# Tuning a nanobody against a Xanthomonas DUF4189 protein

The starting design is a 112-residue nanobody with no well-defined position on its target, a DUF4189 domain-containing protein from Xanthomonas. All structures and binding effects here are computed, and none has been tested experimentally.

Target sequence: MKEISMNVKIIIFFLTLMSTFSATAEQGCPPGQYPIGGQGVAACAPIPQGGSGQQDPRPIGKWIRTWGAVAHDPQNGILGVSLGKLSKREAEKDALNKCLEGGGADCKAWESYQNQCAAIAGPQKDGRDVPGAPYFARGPSLEDVQNTAKVGCASASGLTCAVLYSACSEPIFKSY

Starting design: EVQLVESGGGLVQAGGSLRLSCVASGINIDDKVLAWYRQPPGNERDWVATIGNKYSETADSVKGRFTVSRDNAKNTLYLQMNSLEPEDTATYYCWDHENEIWGQGTLVTVSS

Here is the predicted structure of the unmutated complex.
Amino acid sequence: MKEISMNVKIIIFFLTLMSTFSATAEQGCPPGQYPIGGQGVAACAPIPQGGSGQQDPRPIGKWIRTWGAVAHDPQNGILGVSLGKLSKREAEKDALNKCLEGGGADCKAWESYQNQCAAIAGPQKDGRDVPGAPYFARGPSLEDVQNTAKVGCASASGLTCAVLYSACSEPIFKSY
Amino acid sequence: EVQLVESGGGLVQAGGSLRLSCVASGINIDDKVLAWYRQPPGNERDWVATIGNKYSETADSVKGRFTVSRDNAKNTLYLQMNSLEPEDTATYYCWDHENEIWGQGTLVTVSS
Repeated sequence: MKEISMNVKIIIFFLTLMSTFSATAEQGCPPGQYPIGGQGVAACAPIPQGGSGQQDPRPIGKWIRTWGAVAHDPQNGILGVSLGKLSKREAEKDALNKCLEGGGADCKAWESYQNQCAAIAGPQKDGRDVPGAPYFARGPSLEDVQNTAKVGCASASGLTCAVLYSACSEPIFKSY
Repeated sequence: EVQLVESGGGLVQAGGSLRLSCVASGINIDDKVLAWYRQPPGNERDWVATIGNKYSETADSVKGRFTVSRDNAKNTLYLQMNSLEPEDTATYYCWDHENEIWGQGTLVTVSS
């Protein structure tokens, strides 16, 4: 993930984005309130943000690290993968569901990773995937994890291996 | 507890050679997958090479010039660097994927 080094520099970029304002609409209510109740109901409620209205600039959001996960049914050779989830549990649940949907019968959570890259490699013969234990690698860059997964898989199996899956769990920007 | 210590860096003229060492402690490197990275001044860390039991991969930028190897009896990983170029100037790091541990690095400076 080219933006893994952003952890320190995201803080700096985040501060520079504080100059961005959110727009608000006035819809027949006093400042700091918004209409509720739909048509025919003349009611206003306070906007659920504290503060003195829109006099000061403030951050428009924040960066949130995300999770990926992998589930595996080793007897059937089925992998389920998940990316971009806000928690480890959510990522593992999604990976398990995808493993089951892919035809796995005994899917188990295998690996998870946060704010980094991952790859899975599996053995090949004559340029085709063959049954065998896959190898999981995680690390700071996609190129690294792809090659590490292949090398680890080859070292364990004695066969040439190929990347079956790779991804980076990049942070996402969550607006106010 | 787990520690990787790089050594062998220094100043060398272009076309020269160096051998870097990475001594592991707190783990046994037998059958582990280990890697070399480098960080050029002012840049991000770049992958250089990875070695497992009998297999290795080397980045295209150094292929044919750099060779990764291991001595399991000494618990040591090596990087042989030949035909060095100024672009190879960097701090070189060991990386252990399983434990997610970096060494402290050893500086290689290649002068023209």

Each design mutates the parent sequence, meaning the best one so far. Numbering runs sequentially along each chain, without an antibody scheme, and residues are the binder's unless marked as the target's.

## The CDR1 and CDR2 loops

Design 1 makes T50I and Y55R in CDR2, where neither Thr50 nor Tyr55 has reliable contacts yet. Should it bind worse than the parent sequence?

Result: Yes, it is predicted to bind worse. Its placement remains uncertain, so contacts cannot explain why.

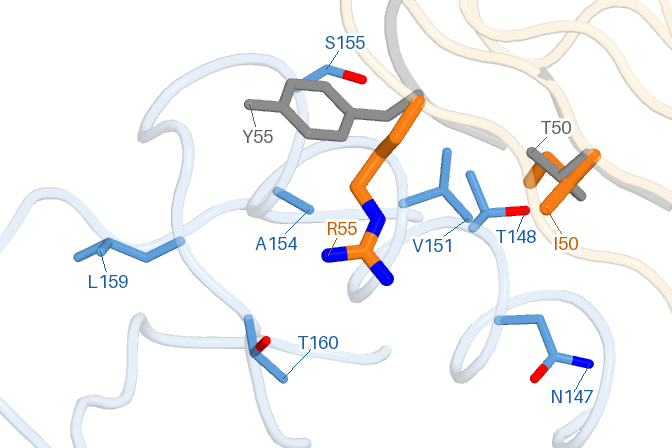
T50I and Y55R are overlaid near target Thr148, Val151 and Ser155, with old side chains gray, new ones orange and target residues blue. These views use one predicted model apiece and draw its polar contacts as dashes; the discussion ignores those that don't recur across predictions.

Design 2 makes V33N in CDR1, where Val33 likewise has no assignable partner. Does it gain or lose affinity?

Result: It gains predicted affinity, and V33N is carried forward. The binder now takes a definite position, with Asn33 hydrogen-bonding to target Tyr135 and resting against target Thr148. The amide may help by supplying a directional bond that valine's side chain cannot make.

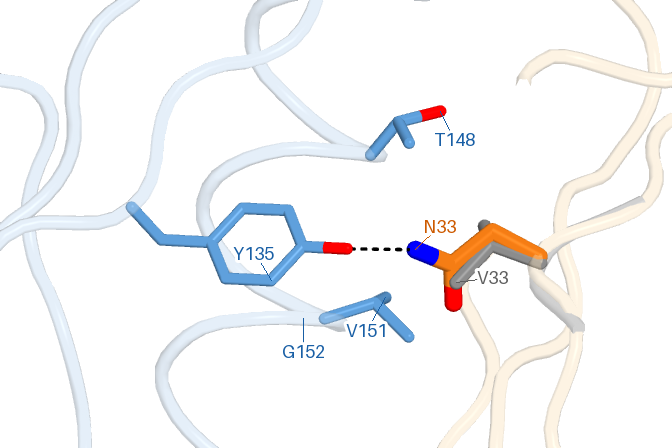
V33N is overlaid near target Tyr135 and Thr148.

Design 3 makes S56T in CDR2, where Ser56 grazes target Val151. How does it fare against the parent sequence?

Result: It fares worse in the prediction, and its placement becomes unreliable. So slight an original contact does not explain the loss.

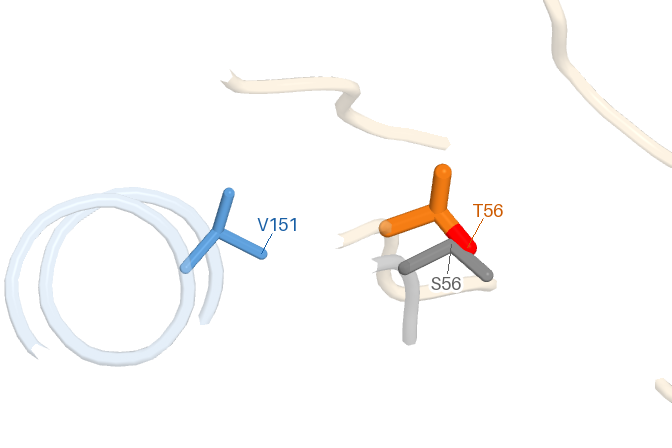
S56T is shown beside target Val151.

Design 4 combines N33F and K54F. Asn33 bonds to target Tyr135 and touches target Thr148, while Lys54 brushes target Ser155. True or false: these mutations strengthen binding?

Result: False; modeled binding is far weaker, with no settled arrangement. Losing the amide or adding bulky rings could be responsible, but the effects cannot be separated here.

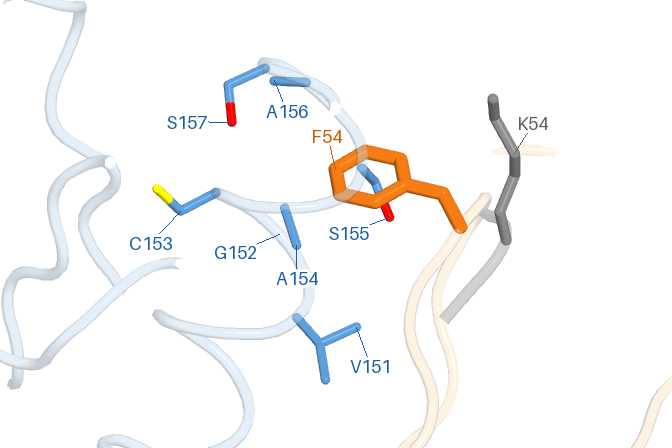
K54F is overlaid near target Ala154, Ser155 and Ala156.

## CDR2 and CDR3 across the target's helix and loops

Design 5 pairs E57A with E100Q. Glu57 in CDR2 lies against target Asn147 and Val151, and Glu100 in CDR3 forms a salt bridge with target Arg138. What is the expected outcome?

Result: Binding is expected to improve, and both mutations join the parent sequence. Ala57 still touches target Asn147, while Gln100 hydrogen-bonds to target Gln116 and leans on target Arg138. The Lys54 backbone gains a hydrogen bond to target Ser155, and His97 loses its packing against target Asp144. Shedding negative charge may suit a target helix bearing Glu143 and Asp144, though neither mutation can take the credit alone.

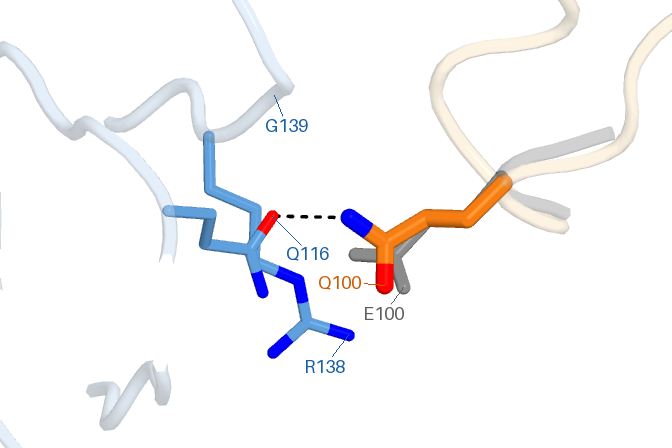
E100Q is shown with target Gln116 and Arg138.

Design 6 makes K54Y, replacing the lysine whose backbone bonds to target Ser155. Does this affect binding?

Result: It seems to: predicted binding weakens sharply, and the binder has no clear placement. Together with design 4, this suggests that aromatic rings suit position 54 poorly, although a backbone contact does not reveal why.

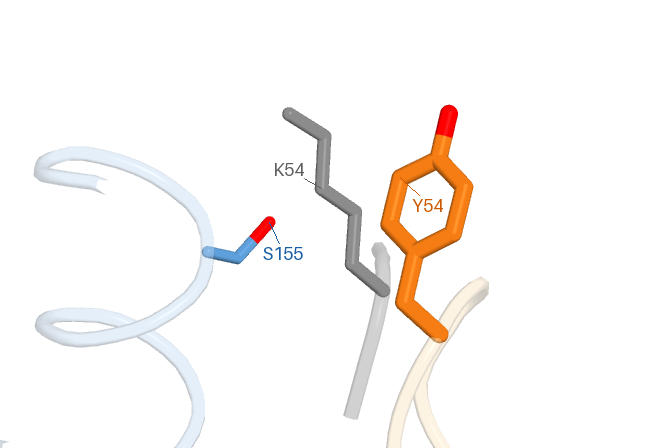
K54Y is shown beside target Ser155.

Design 7 combines A59R and W95E. Ala59 in CDR2 just reaches target Glu143, and Trp95 in CDR3 rests on target Pro140. Should it bind worse than the parent sequence?

Result: Yes, it is predicted to bind far worse, with no dependable orientation. Aromatic rings pack well against proline, so replacing tryptophan with a carboxylate is a plausible cause, but Arg59 may contribute.

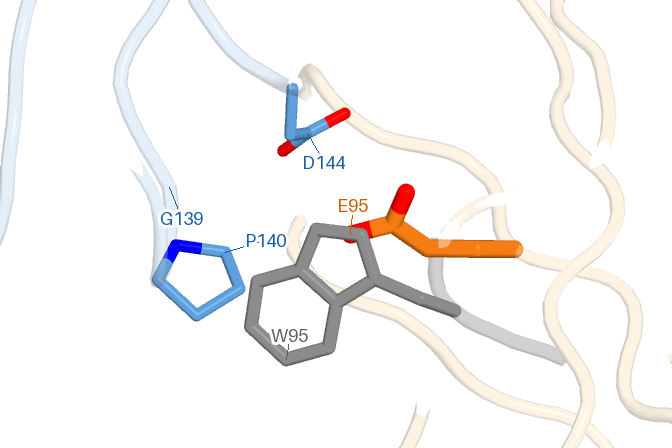
W95E is shown with target Gly139, Pro140 and Asp144.

Design 8 makes Y55P and A57L. Tyr55 covers target Val151, Ala154 and Ser155, and Ala57 meets target Asn147. Does it gain or lose affinity?

Result: It loses a great deal of predicted affinity, and its position becomes uncertain. Proline might distort CDR2, or leucine might crowd the target helix.

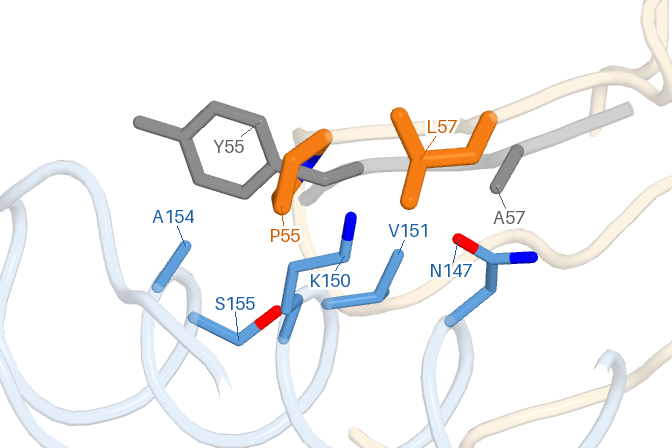
Y55P and A57L are shown along target Asn147, Val151, Ala154 and Ser155.

## The middle of the interface

Design 9 pairs A35S in CDR1 with G52V in CDR2. Ala35 only skims target Asp144, as Gly52 does target Val151. How does it fare?

Result: It fares better in the model, and both mutations are kept. Ser35 hydrogen-bonds to target Asp144, and Val52 nestles against target Val151 and Gly152. Asn53 takes over from the Lys54 backbone in bonding to target Ser155, while Tyr55 loses its packing against target Val151 and His97 its hydrogen bond to target Thr148. Valine may fill the space beside the target's glycine, but its share of the gain is unknown.

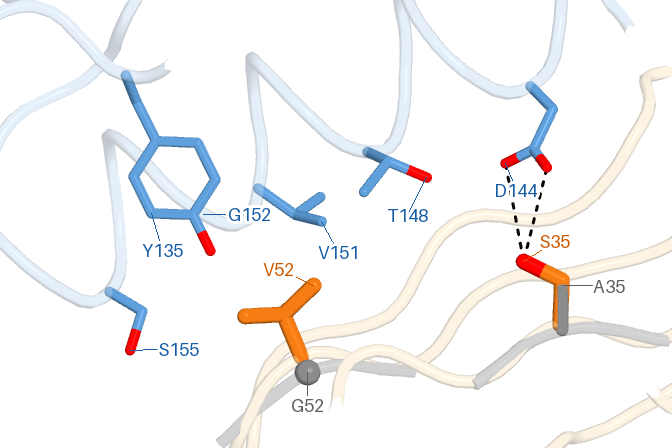
A35S and G52V are overlaid near target Asp144, Val151 and Gly152.

Design 10 makes N33V, restoring the original residue where Asn33 bonds to target Tyr135 and contacts target Thr148. True or false: this strengthens binding?

Result: True, predicted binding improves, and Val33 is carried forward. It only grazes those target residues, and Ser35 loses its bond to target Asp144, so the contacts do not explain the gain. Given design 2, the preference here probably depends on the surrounding mutations.

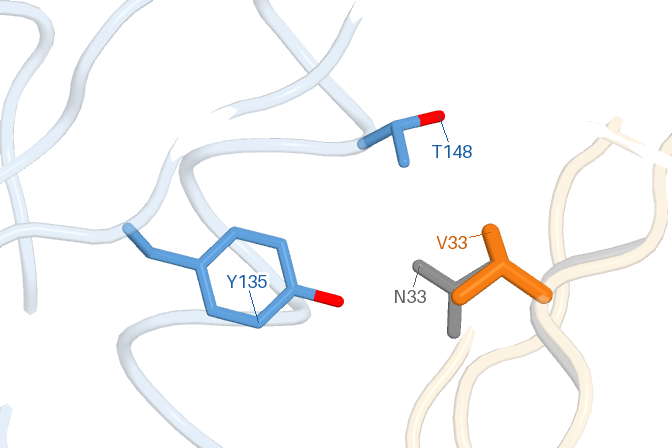
N33V is overlaid near target Tyr135 and Thr148.

## Outer CDR1 and the helix-facing side of CDR2

Design 11 makes Y55L, where Tyr55 lies against target Ala154 and Ser155. What is the expected outcome?

Result: Binding is expected to stay about the same, and the parent sequence stands. Leu55 touches the same target residues, suggesting that an aliphatic side chain can stand in for the ring.

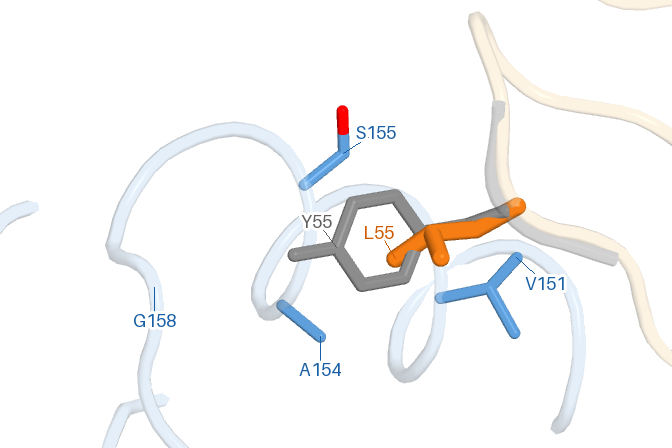
Y55L is shown with target Ala154 and Ser155.

Design 12 makes N28T in CDR1, where Asn28 has no lasting contact with the target. Does this affect binding?

Result: It doesn't appear to in the model, and it is not kept. Thr28 also finds no steady partner, which probably explains the tolerance.

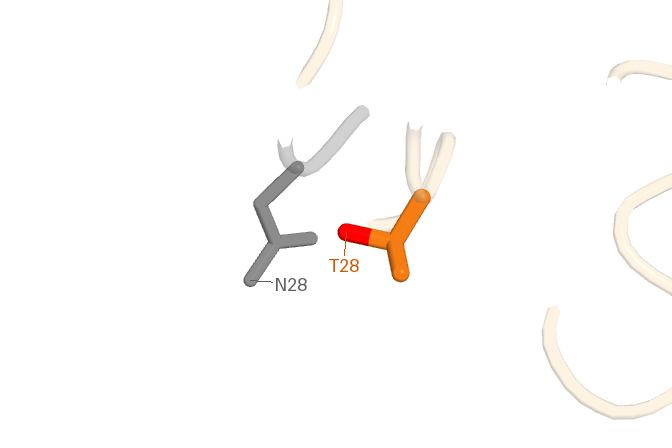
N28T is shown with no target residue close enough to draw.

Design 13 combines N28T and Y55L, replacing the unengaged Asn28 and the tyrosine lying on target Ala154 and Ser155. Should it bind worse than the parent sequence?

Result: No, predicted binding is about the same, and the parent sequence is retained. Leu55 preserves the packing and Thr28 stays unengaged, as each does alone.

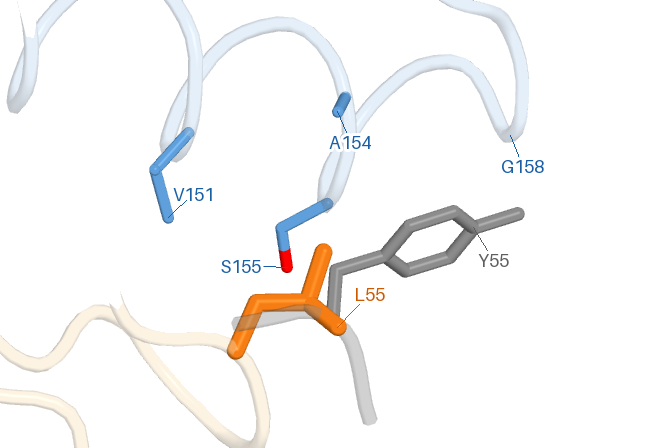
Y55L in the paired design is shown near target Ala154 and Ser155.

Design 14 makes D30K, reversing the charge at Asp30, a CDR1 residue without a consistent target contact. Does it gain or lose affinity?

Result: Neither; computed affinity is roughly conserved, and Asp30 stays. Lys30 makes no steady contact either, so its charge probably lies too far away to matter.

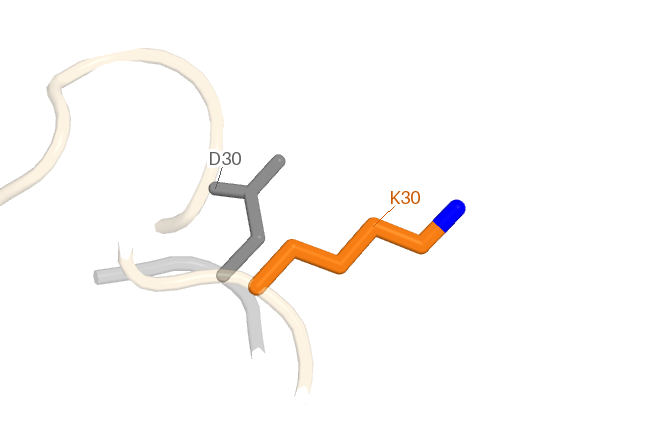
D30K is shown with no target residue within drawing range.

Design 15 makes V52H and A57S. Val52 sits against target Val151 and Gly152, and Ala57 against target Asn147. How does it fare?

Result: It is predicted to fare worse and is set aside. His52 contacts target Ser155 instead, Ser57 hydrogen-bonds to target Asn147, and His97 loses a hydrogen bond to target Asp144. The new contacts may not repay that loss and the missing valine packing.

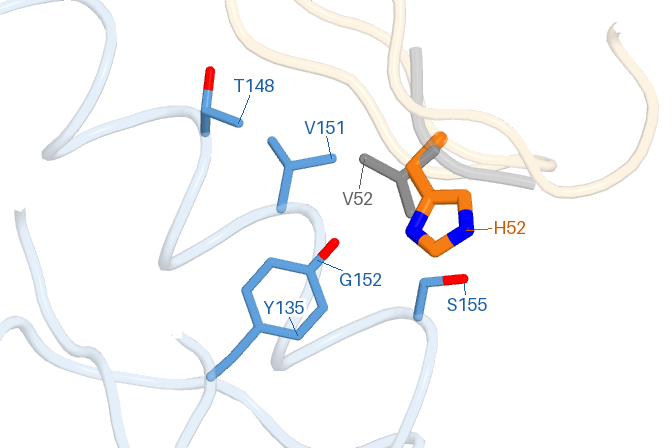
V52H is shown with target Val151, Gly152 and Ser155.

## The whole interface

The best overall is design 10, which carries A35S, G52V, E57A and E100Q. It is predicted to bind far better than the starting design, through a confidently modeled interface.

Final sequence: EVQLVESGGGLVQAGGSLRLSCVASGINIDDKVLSWYRQPPGNERDWVATIVNKYSATADSVKGRFTVSRDNAKNTLYLQMNSLEPEDTATYYCWDHENQIWGQGTLVTVSS

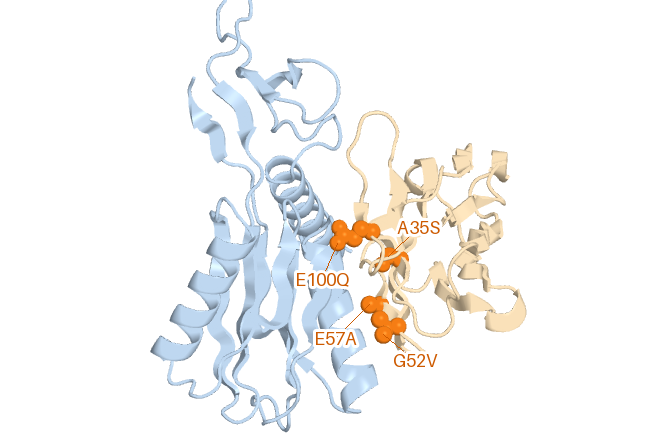
The final complex shows the target in pale blue and the binder in pale orange, with side chains that differ from the start as orange spheres.

The predictions favor a binder that follows the target helix from Glu143 to Ser155. Target Asp144 takes hydrogen bonds from Tyr37, Trp47, Thr50 and His97, so donors suit this patch. Thr50 also bonds to target Thr148, and Asn53 to target Ser155. Packing along the helix comes from a small Ala57, a compact hydrophobic Val52, and tyrosine or leucine at position 55.

Beside the helix, the models favor aromatic Tyr37, Trp95 and Trp102 around target Pro140, His97 bonding to the backbone of target Arg138, and a neutral amide at position 100 reaching target Gln116. Positions 28 and 30 tolerate the mutations tried, while position 33 deserves retesting whenever its neighbors change.

The predictions disfavor Tyr54 and Thr56. On the weaker evidence of paired mutations, they also argue against Phe33 or Phe54, Ile50, His52, Arg55 or Pro55, Leu57 or Ser57, Arg59, and glutamate at positions 57, 95 and 100.